Target, an AraC/XylS-type helix-turn-helix protein from Streptomyces: MLTLLATAVTRAVPGPTPSAVGGPTTGDRALVAAAREAITAEHPASTTLVSLAELLGASPFRLSRAFPRELGVSVTHYRHRVRIGRALDRLEAGETSLSTLAADLGYADQAHLTCTLRQHLGHTPTALRRLLTRRTHGGSVER

Starting design, a 67-residue minibinder: SDSADGLSPEEIESIVARAREIFDRYDASGRLGSNAPRLADAYRLLDQPRTQENLRKLVRAAAFFHQ

Here is the predicted structure of the unmutated complex.
Amino acid sequence: MLTLLATAVTRAVPGPTPSAVGGPTTGDRALVAAAREAITAEHPASTTLVSLAELLGASPFRLSRAFPRELGVSVTHYRHRVRIGRALDRLEAGETSLSTLAADLGYADQAHLTCTLRQHLGHTPTALRRLLTRRTHGGSVER
Amino acid sequence: SDSADGLSPEEIESIVARAREIFDRYDASGRLGSNAPRLADAYRLLDQPRTQENLRKLVRAAAFFHQ
Repeated sequence: MLTLLATAVTRAVPGPTPSAVGGPTTGDRALVAAAREAITAEHPASTTLVSLAELLGASPFRLSRAFPRELGVSVTHYRHRVRIGRALDRLEAGETSLSTLAADLGYADQAHLTCTLRQHLGHTPTALRRLLTRRTHGGSVER
Repeated sequence: SDSADGLSPEEIESIVARAREIFDRYDASGRLGSNAPRLADAYRLLDQPRTQENLRKLVRAAAFFHQ
């Protein structure tokens, strides 16, 4: 009964094939790391999958498959996450010009930035700035 | 108390509810992997006092896990 399987023993081949067959290669890991760095640095080419892949010398197809395999999220979602984090950093630092903030981070305009923060976090930039920039000694002002 | 948070009770509840929704959606995605400890930390923030510092941490965690 088991003899049939023993003769064709694919399991006697070392369990995983070296380099994780169908998984990332050394080149794919380097590609994803470079893509992550470009997105985090907000490189102008990182604004689309196609331009990012072109910057990195890879096909958009390869990048779109390797990136989520390594990081668990798509390139598009990672880019959005980084931009939202940057918006929060600027609001925490006291940025009051929402149009400047939107332009600096590559949002189409202030309305696009506001809509994005409301959709993703449920709050306006003004509300988030109040939360993030409120001094830890705010209570001491009246005392 | 306005000097403590600067947020109404309604705003605080909205922040917490939205963060929980985001964490639950990420958790349900099946893509925890290396982020499982970070998500566990995020869920613990939901149990913290609603100080401005803790709400800031919660919003930051929500921004990280939003997909």

The site spans the target's helical stretch from His77 to Glu92 and the region from Gln119 to Arg135. It offers leucines for nonpolar packing, alongside histidines and charged side chains. The binder meets it mainly with its first and third helices. Every structure and binding effect here is a computed estimate, not a measurement.

Each variant makes one or two swaps in the baseline, the best binder so far.

What does swapping aspartate 2 to serine do, at a loop position with no lasting target contact?

Prediction: Binding is about the same. Ser2 also stays clear of the target, which probably explains the indifference.

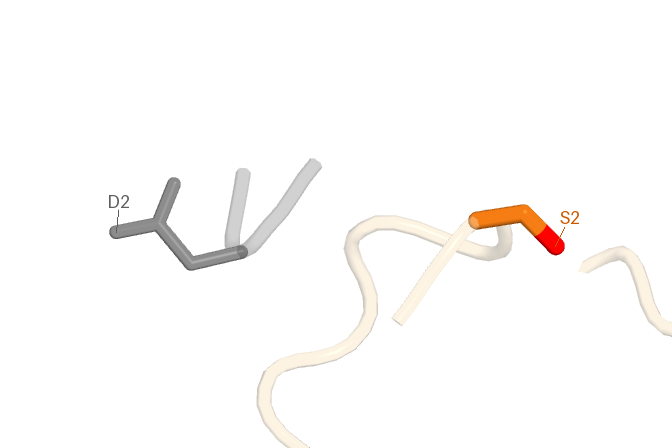
Aspartate 2 to serine, with the old side chain (gray) overlaid on the new (orange) and no target residue (blue in these close-ups) near enough to draw. Each close-up shows one of several predicted models, with close polar atoms joined by dashes; a bond that most other predictions lack is treated as absent in the text.

Binder Gln52 rests against target Leu131 and hydrogen-bonds to its backbone, while Ala62 grazes target Leu121. What follows from glutamine 52 to tryptophan with alanine 62 to valine?

Prediction: The variant binds far worse, with no reliable placement on the target. Both swaps add bulk, so crowding is plausible, but either could be responsible.

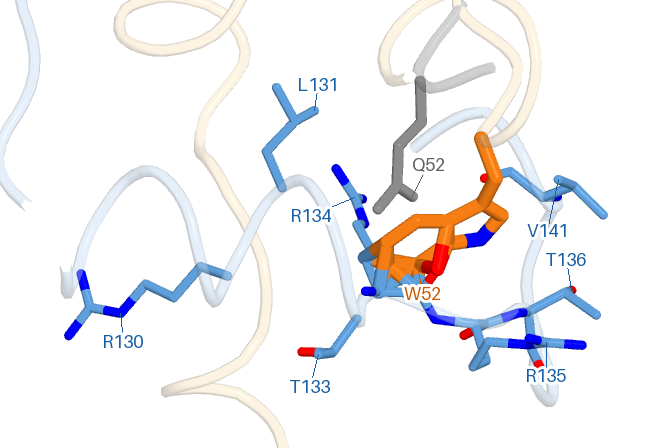
Glutamine 52 to tryptophan, near target Leu131, Thr133 and Arg134.

Loop residue His66 lies against target His120 and hydrogen-bonds to it. How does histidine 66 to tyrosine fare?

Prediction: It binds better and becomes the baseline. Tyr66 still leans on His120 without the hydrogen bond, so a larger aromatic surface may matter more here. Elsewhere, Gln52 stops packing against target Leu131, and Arg60 against target Asp89.

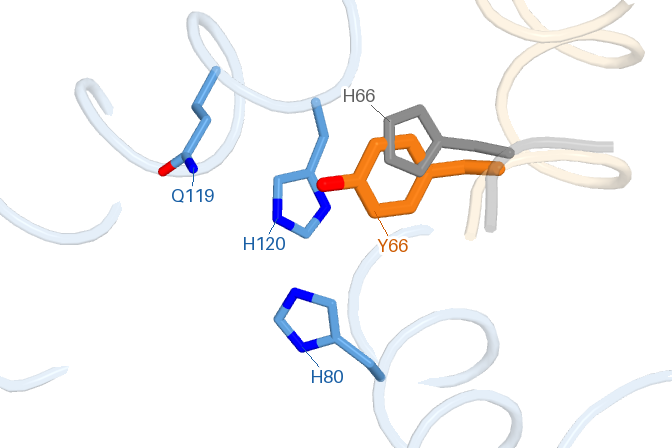
Histidine 66 to tyrosine, with target His80, Gln119 and His120.

In the first helix, Arg18 hydrogen-bonds to the backbone of target Gln119 and His120 and lies along Leu121. What about arginine 18 to phenylalanine?

Prediction: Binding is worse. Phe18 sits against target His120, Leu121 and Gly122, but its ring cannot donate hydrogen bonds to backbone carbonyls, the likely cost.

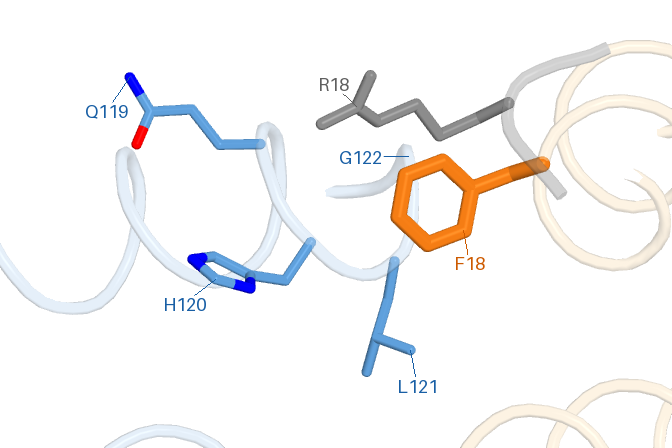
Arginine 18 to phenylalanine, beside target Gln119 through Gly122.

Loop residue Gly6 just brushes target Arg130. Does glycine 6 to glutamate change anything?

Prediction: Binding is essentially unchanged, and the baseline stays. Despite their opposite charges, Glu6 forms no salt bridge with Arg130, although the backbone of binder Ala4 gains a hydrogen bond to it.

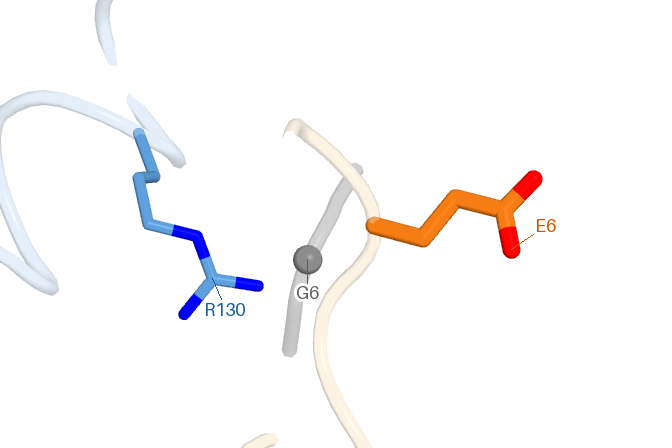
Glycine 6 to glutamate, near target Arg130.

In the third helix, Arg60 contacts target Leu88 and forms salt bridges with Asp89 and Glu92. What is the effect of arginine 60 to tyrosine?

Prediction: This variant binds better and is carried forward. Tyr60 hydrogen-bonds to target Asp89 and Glu92 and to the backbone of Leu88 and Asp89, while nestling against Leu88, Glu92 and Leu132. Binder Val59 also gains contact with Leu88. A ring with a hydroxyl seems to suit this mixed greasy and acidic patch better than a positive charge.

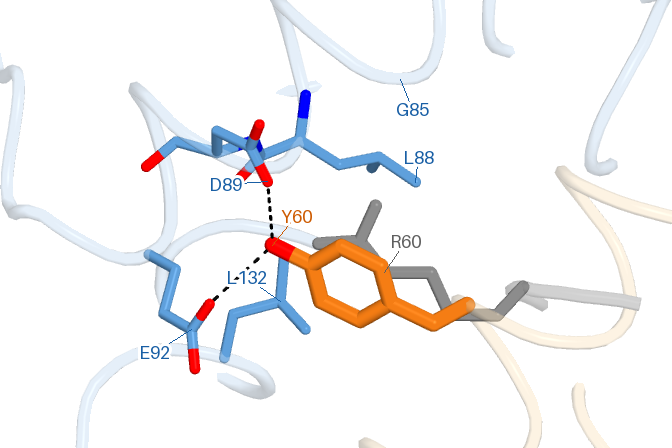
Arginine 60 to tyrosine, among target Leu88, Asp89, Glu92 and Leu132.

Ile15 rests on target His123, while Arg38, in the second helix, has no consistent partner. How do isoleucine 15 to leucine and arginine 38 to isoleucine fare together?

Prediction: The pair binds worse. Leu15 keeps His123, Ile38 meets target Ala8, and the binder shifts. Val59 loses target Leu131, and Tyr60 loses its packing against Glu92 and Leu132. That loosening may explain the result, though neither swap is isolated.

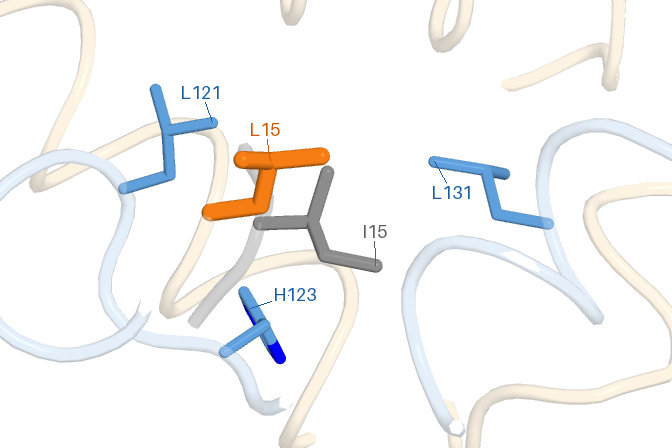
Isoleucine 15 to leucine, with target Leu121, His123 and Leu131.

Glu11 forms a salt bridge with target Arg130. Tyr66 now touches target His77 and His120, with a backbone hydrogen bond to His77. What happens with glutamate 11 to arginine plus tyrosine 66 to glutamine?

Prediction: Binding is worse. Arg11 loses the salt bridge and only skims target His123 and Ala127. Gln66 keeps His120, but both it and binder Gln67 let go of His77. Either the reversed charge or the missing ring could account for this.

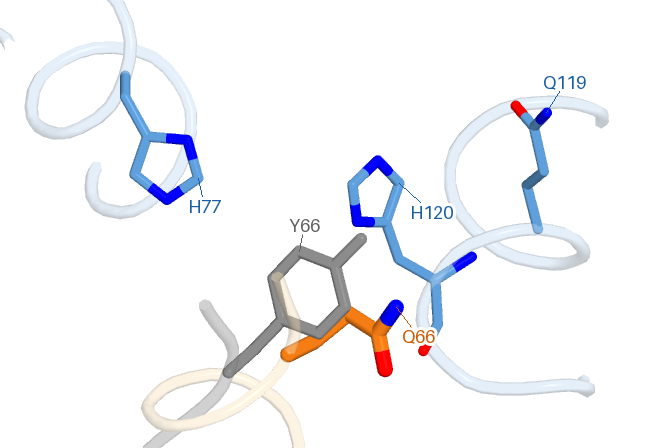
Tyrosine 66 to glutamine, with target His77, Gln119 and His120.

Gln52 now rests on target Leu131 and hydrogen-bonds to Arg134 and the backbone of Leu131 and Thr133. The backbone of Phe64 bonds to target Arg81. What comes of glutamine 52 to lysine with phenylalanine 64 to tryptophan?

Prediction: The result is worse binding. Trp64 preserves the backbone bond. Lys52 stays against Leu131 and bonds to the backbone of target Arg130 and Thr133, but loses Arg134. A positive charge among arginines may be unwelcome, though the bulkier Trp64 could also contribute.

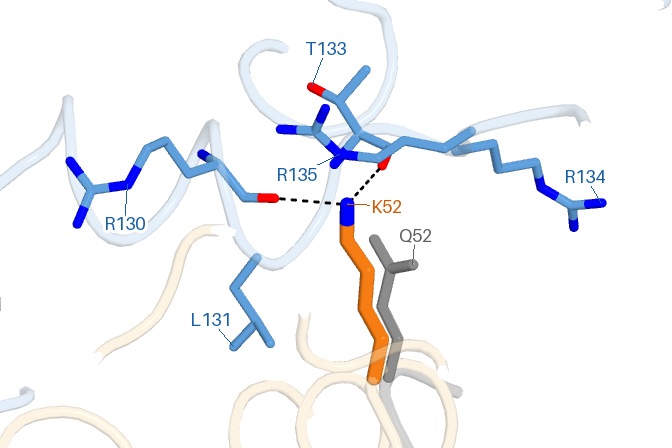
Glutamine 52 to lysine, near target Arg130, Leu131, Thr133 and Arg134.

Asp2 still has no regular partner, and Ile22 grazes target His120. What if aspartate 2 to serine is combined with isoleucine 22 to valine?

Prediction: This variant binds worse. Contacts at both positions look unchanged, yet Gln52 loses its bond to target Thr133, Val59 leaves Leu131, and Tyr60 stops packing against Glu92. Since Ser2 alone was neutral on an earlier baseline, suspicion falls on the smaller Val22, perhaps through altered packing within the binder.

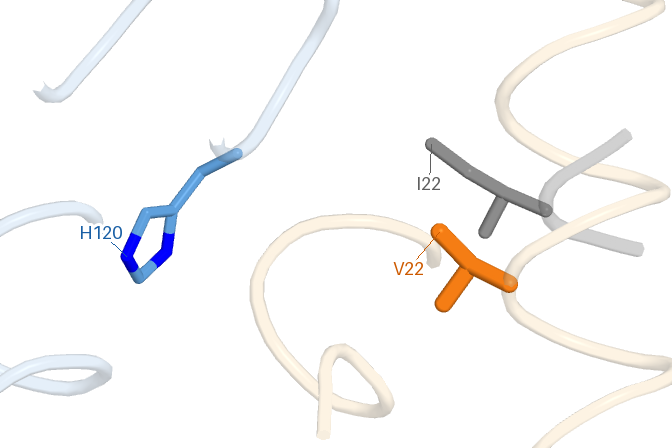
Isoleucine 22 to valine, near target His120.

With Tyr60 in place, Arg18 retains its contacts with target Gln119, His120 and Leu121. How does arginine 18 to phenylalanine fare on this baseline?

Prediction: It binds far worse. Phe18 again touches target His120 through Gly122 without the hydrogen bonds. Binder Ile15 gains a backbone bond to target His123, but Tyr66 loses its bond to His77 and Tyr60 its packing against Glu92, suggesting a wider disturbance.

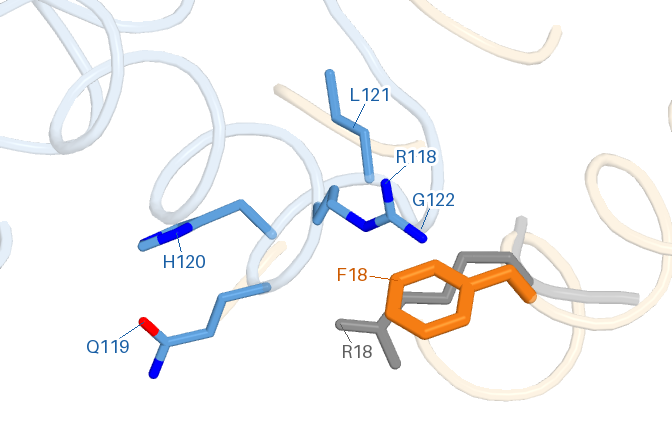
Arginine 18 to phenylalanine, beside target Arg118 through Gly122.

What about arginine 18 to glutamate, at the same position facing the backbone of target Gln119 and His120?

Prediction: Binding is far worse, and no dependable arrangement of the complex emerges. Glutamate cannot supply arginine's hydrogen bonds, and its negative charge is probably ill suited to the backbone carbonyls.

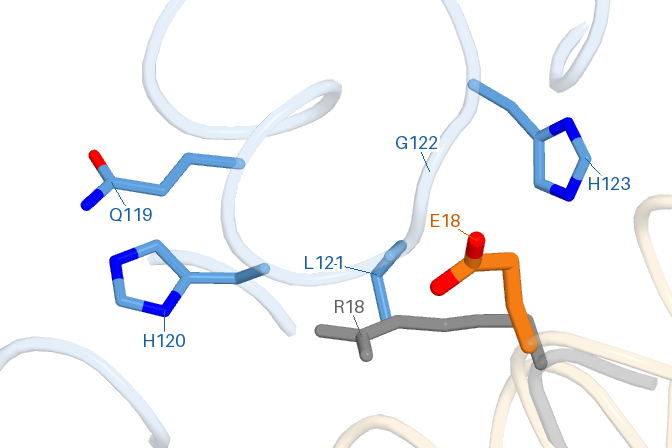
Arginine 18 to glutamate, beside target Gln119 through His123.

And arginine 18 to glycine, which removes the side chain reaching target Gln119, His120 and Leu121?

Prediction: Worse binding follows. Gly18 makes no lasting contact, while binder Asp5 picks up a salt bridge with target Arg135. The loss is smaller than with phenylalanine or glutamate on this baseline, so a gap may cost less than a mismatched side chain.

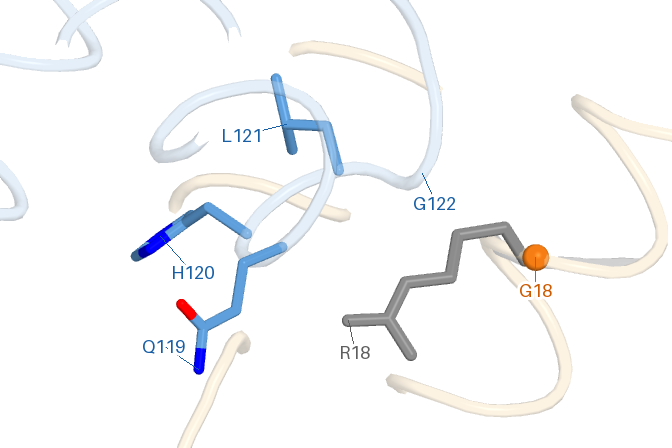
Arginine 18 to glycine, beside target Gln119 through Gly122.

Ser34 sits in a loop with no persistent target contact. What does serine 34 to lysine do?

Prediction: The variant binds better and becomes the baseline. Lys34 has no steady partner either. Phe64 gains packing against target Arg81, while Tyr60 and Tyr66 lose theirs against Glu92 and His77, respectively. These contacts do not clearly explain the gain.

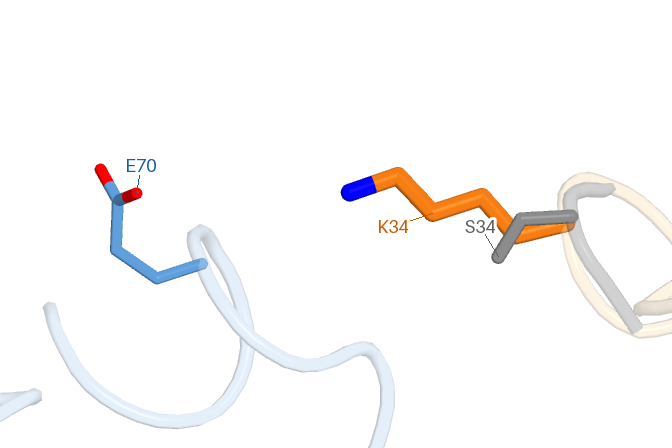
Serine 34 to lysine, old binder overlaid on the new, with target Glu70.

Ser14, in the first helix, lightly touches target His123. How does serine 14 to tyrosine turn out?

Prediction: It binds far worse, and its position on the target becomes uncertain. There may be too little room for a large ring beside the target's loop.

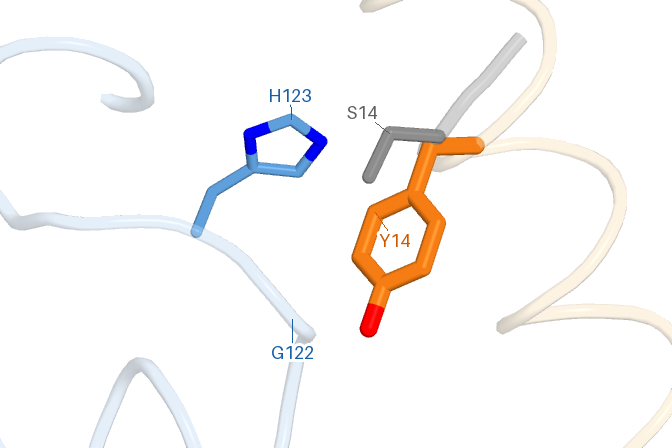
Serine 14 to tyrosine, near target Gly122 and His123.

The backbone of Gly6 now hydrogen-bonds to target Arg130, and Gln52 bonds to the backbone of target Leu131 and Thr133. What results from glycine 6 to tryptophan with glutamine 52 to histidine?

Prediction: Binding is better, and both swaps are kept. Trp6 retains its bond, adds one to the backbone of Arg130, and lies against target Arg135. His52 keeps the Leu131 bond, drops Thr133 and rests on target Arg134, while binder Leu55 loses Leu131. Rings often pack well against arginine, which may help, but the credit cannot be divided.

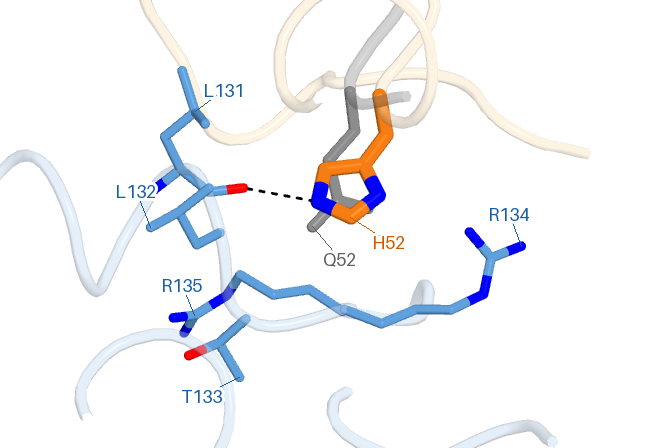
Glutamine 52 to histidine, beside target Leu131 through Arg135.

Tyr60 engages target Leu88, Asp89, Glu92 and Leu132, and Tyr66 engages target His77 and His120. What happens with tyrosine 60 to aspartate and tyrosine 66 to threonine?

Prediction: The pair binds far worse, with no trustworthy docked position. Both rings disappear, and Asp60 would bring negative charge to an acidic patch. Either swap could drive the loss.

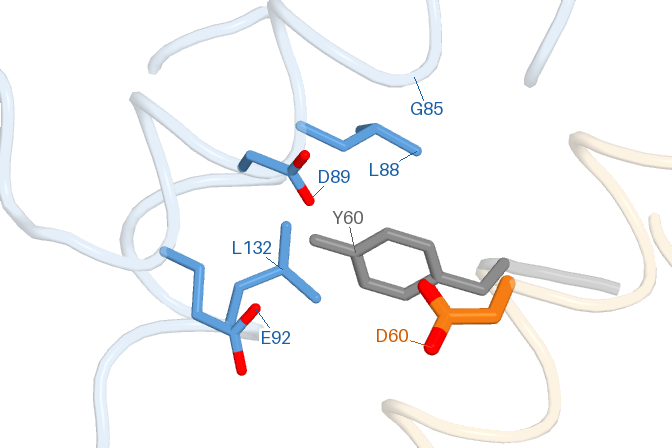
Tyrosine 60 to aspartate, overlaid on the earlier design's pose, with target Leu88, Asp89, Glu92 and Leu132.

The best design overall carries Trp6, Lys34, His52, Tyr60 and Tyr66. It is predicted to bind far better than the starting design, with a confidently modelled interface.

Final design: SDSADWLSPEEIESIVARAREIFDRYDASGRLGKNAPRLADAYRLLDQPRTHENLRKLVYAAAFFYQ

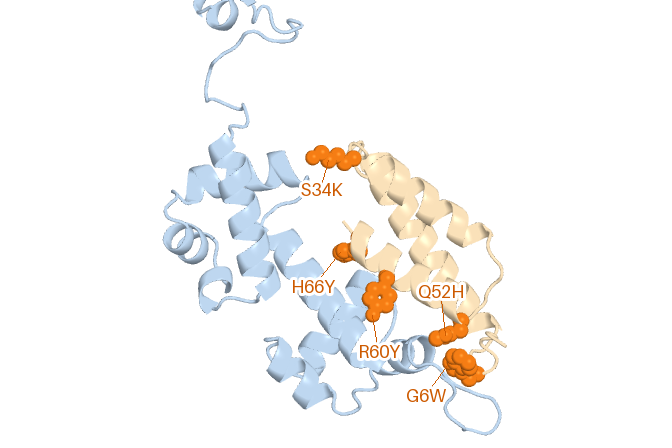
The final complex, with the target pale blue, the binder pale orange and the changed side chains as orange spheres.

What does this target want from a binder? The predictions favor arginine at position 18, donating hydrogen bonds to the backbone of target Gln119 and His120. They favor tyrosine at 60, for the target's leucine and acid patch, and at 66, against target His120. Nonpolar Leu7, Ile15 and Val59 cover target Leu131, while Glu11 and Arg56 pair with target Arg130 and Glu92, although none of these is tested alone. Trp6 and His52 are favored as a pair beside the target's arginines, and Lys34 for reasons that remain unclear.

The predictions argue against replacing Arg18 or putting a large ring at 14. Less firmly, because these swaps come in pairs, they discourage positive charge at 11 or 52, acid at 60, a smaller side chain at 22 and loss of the ring at 66.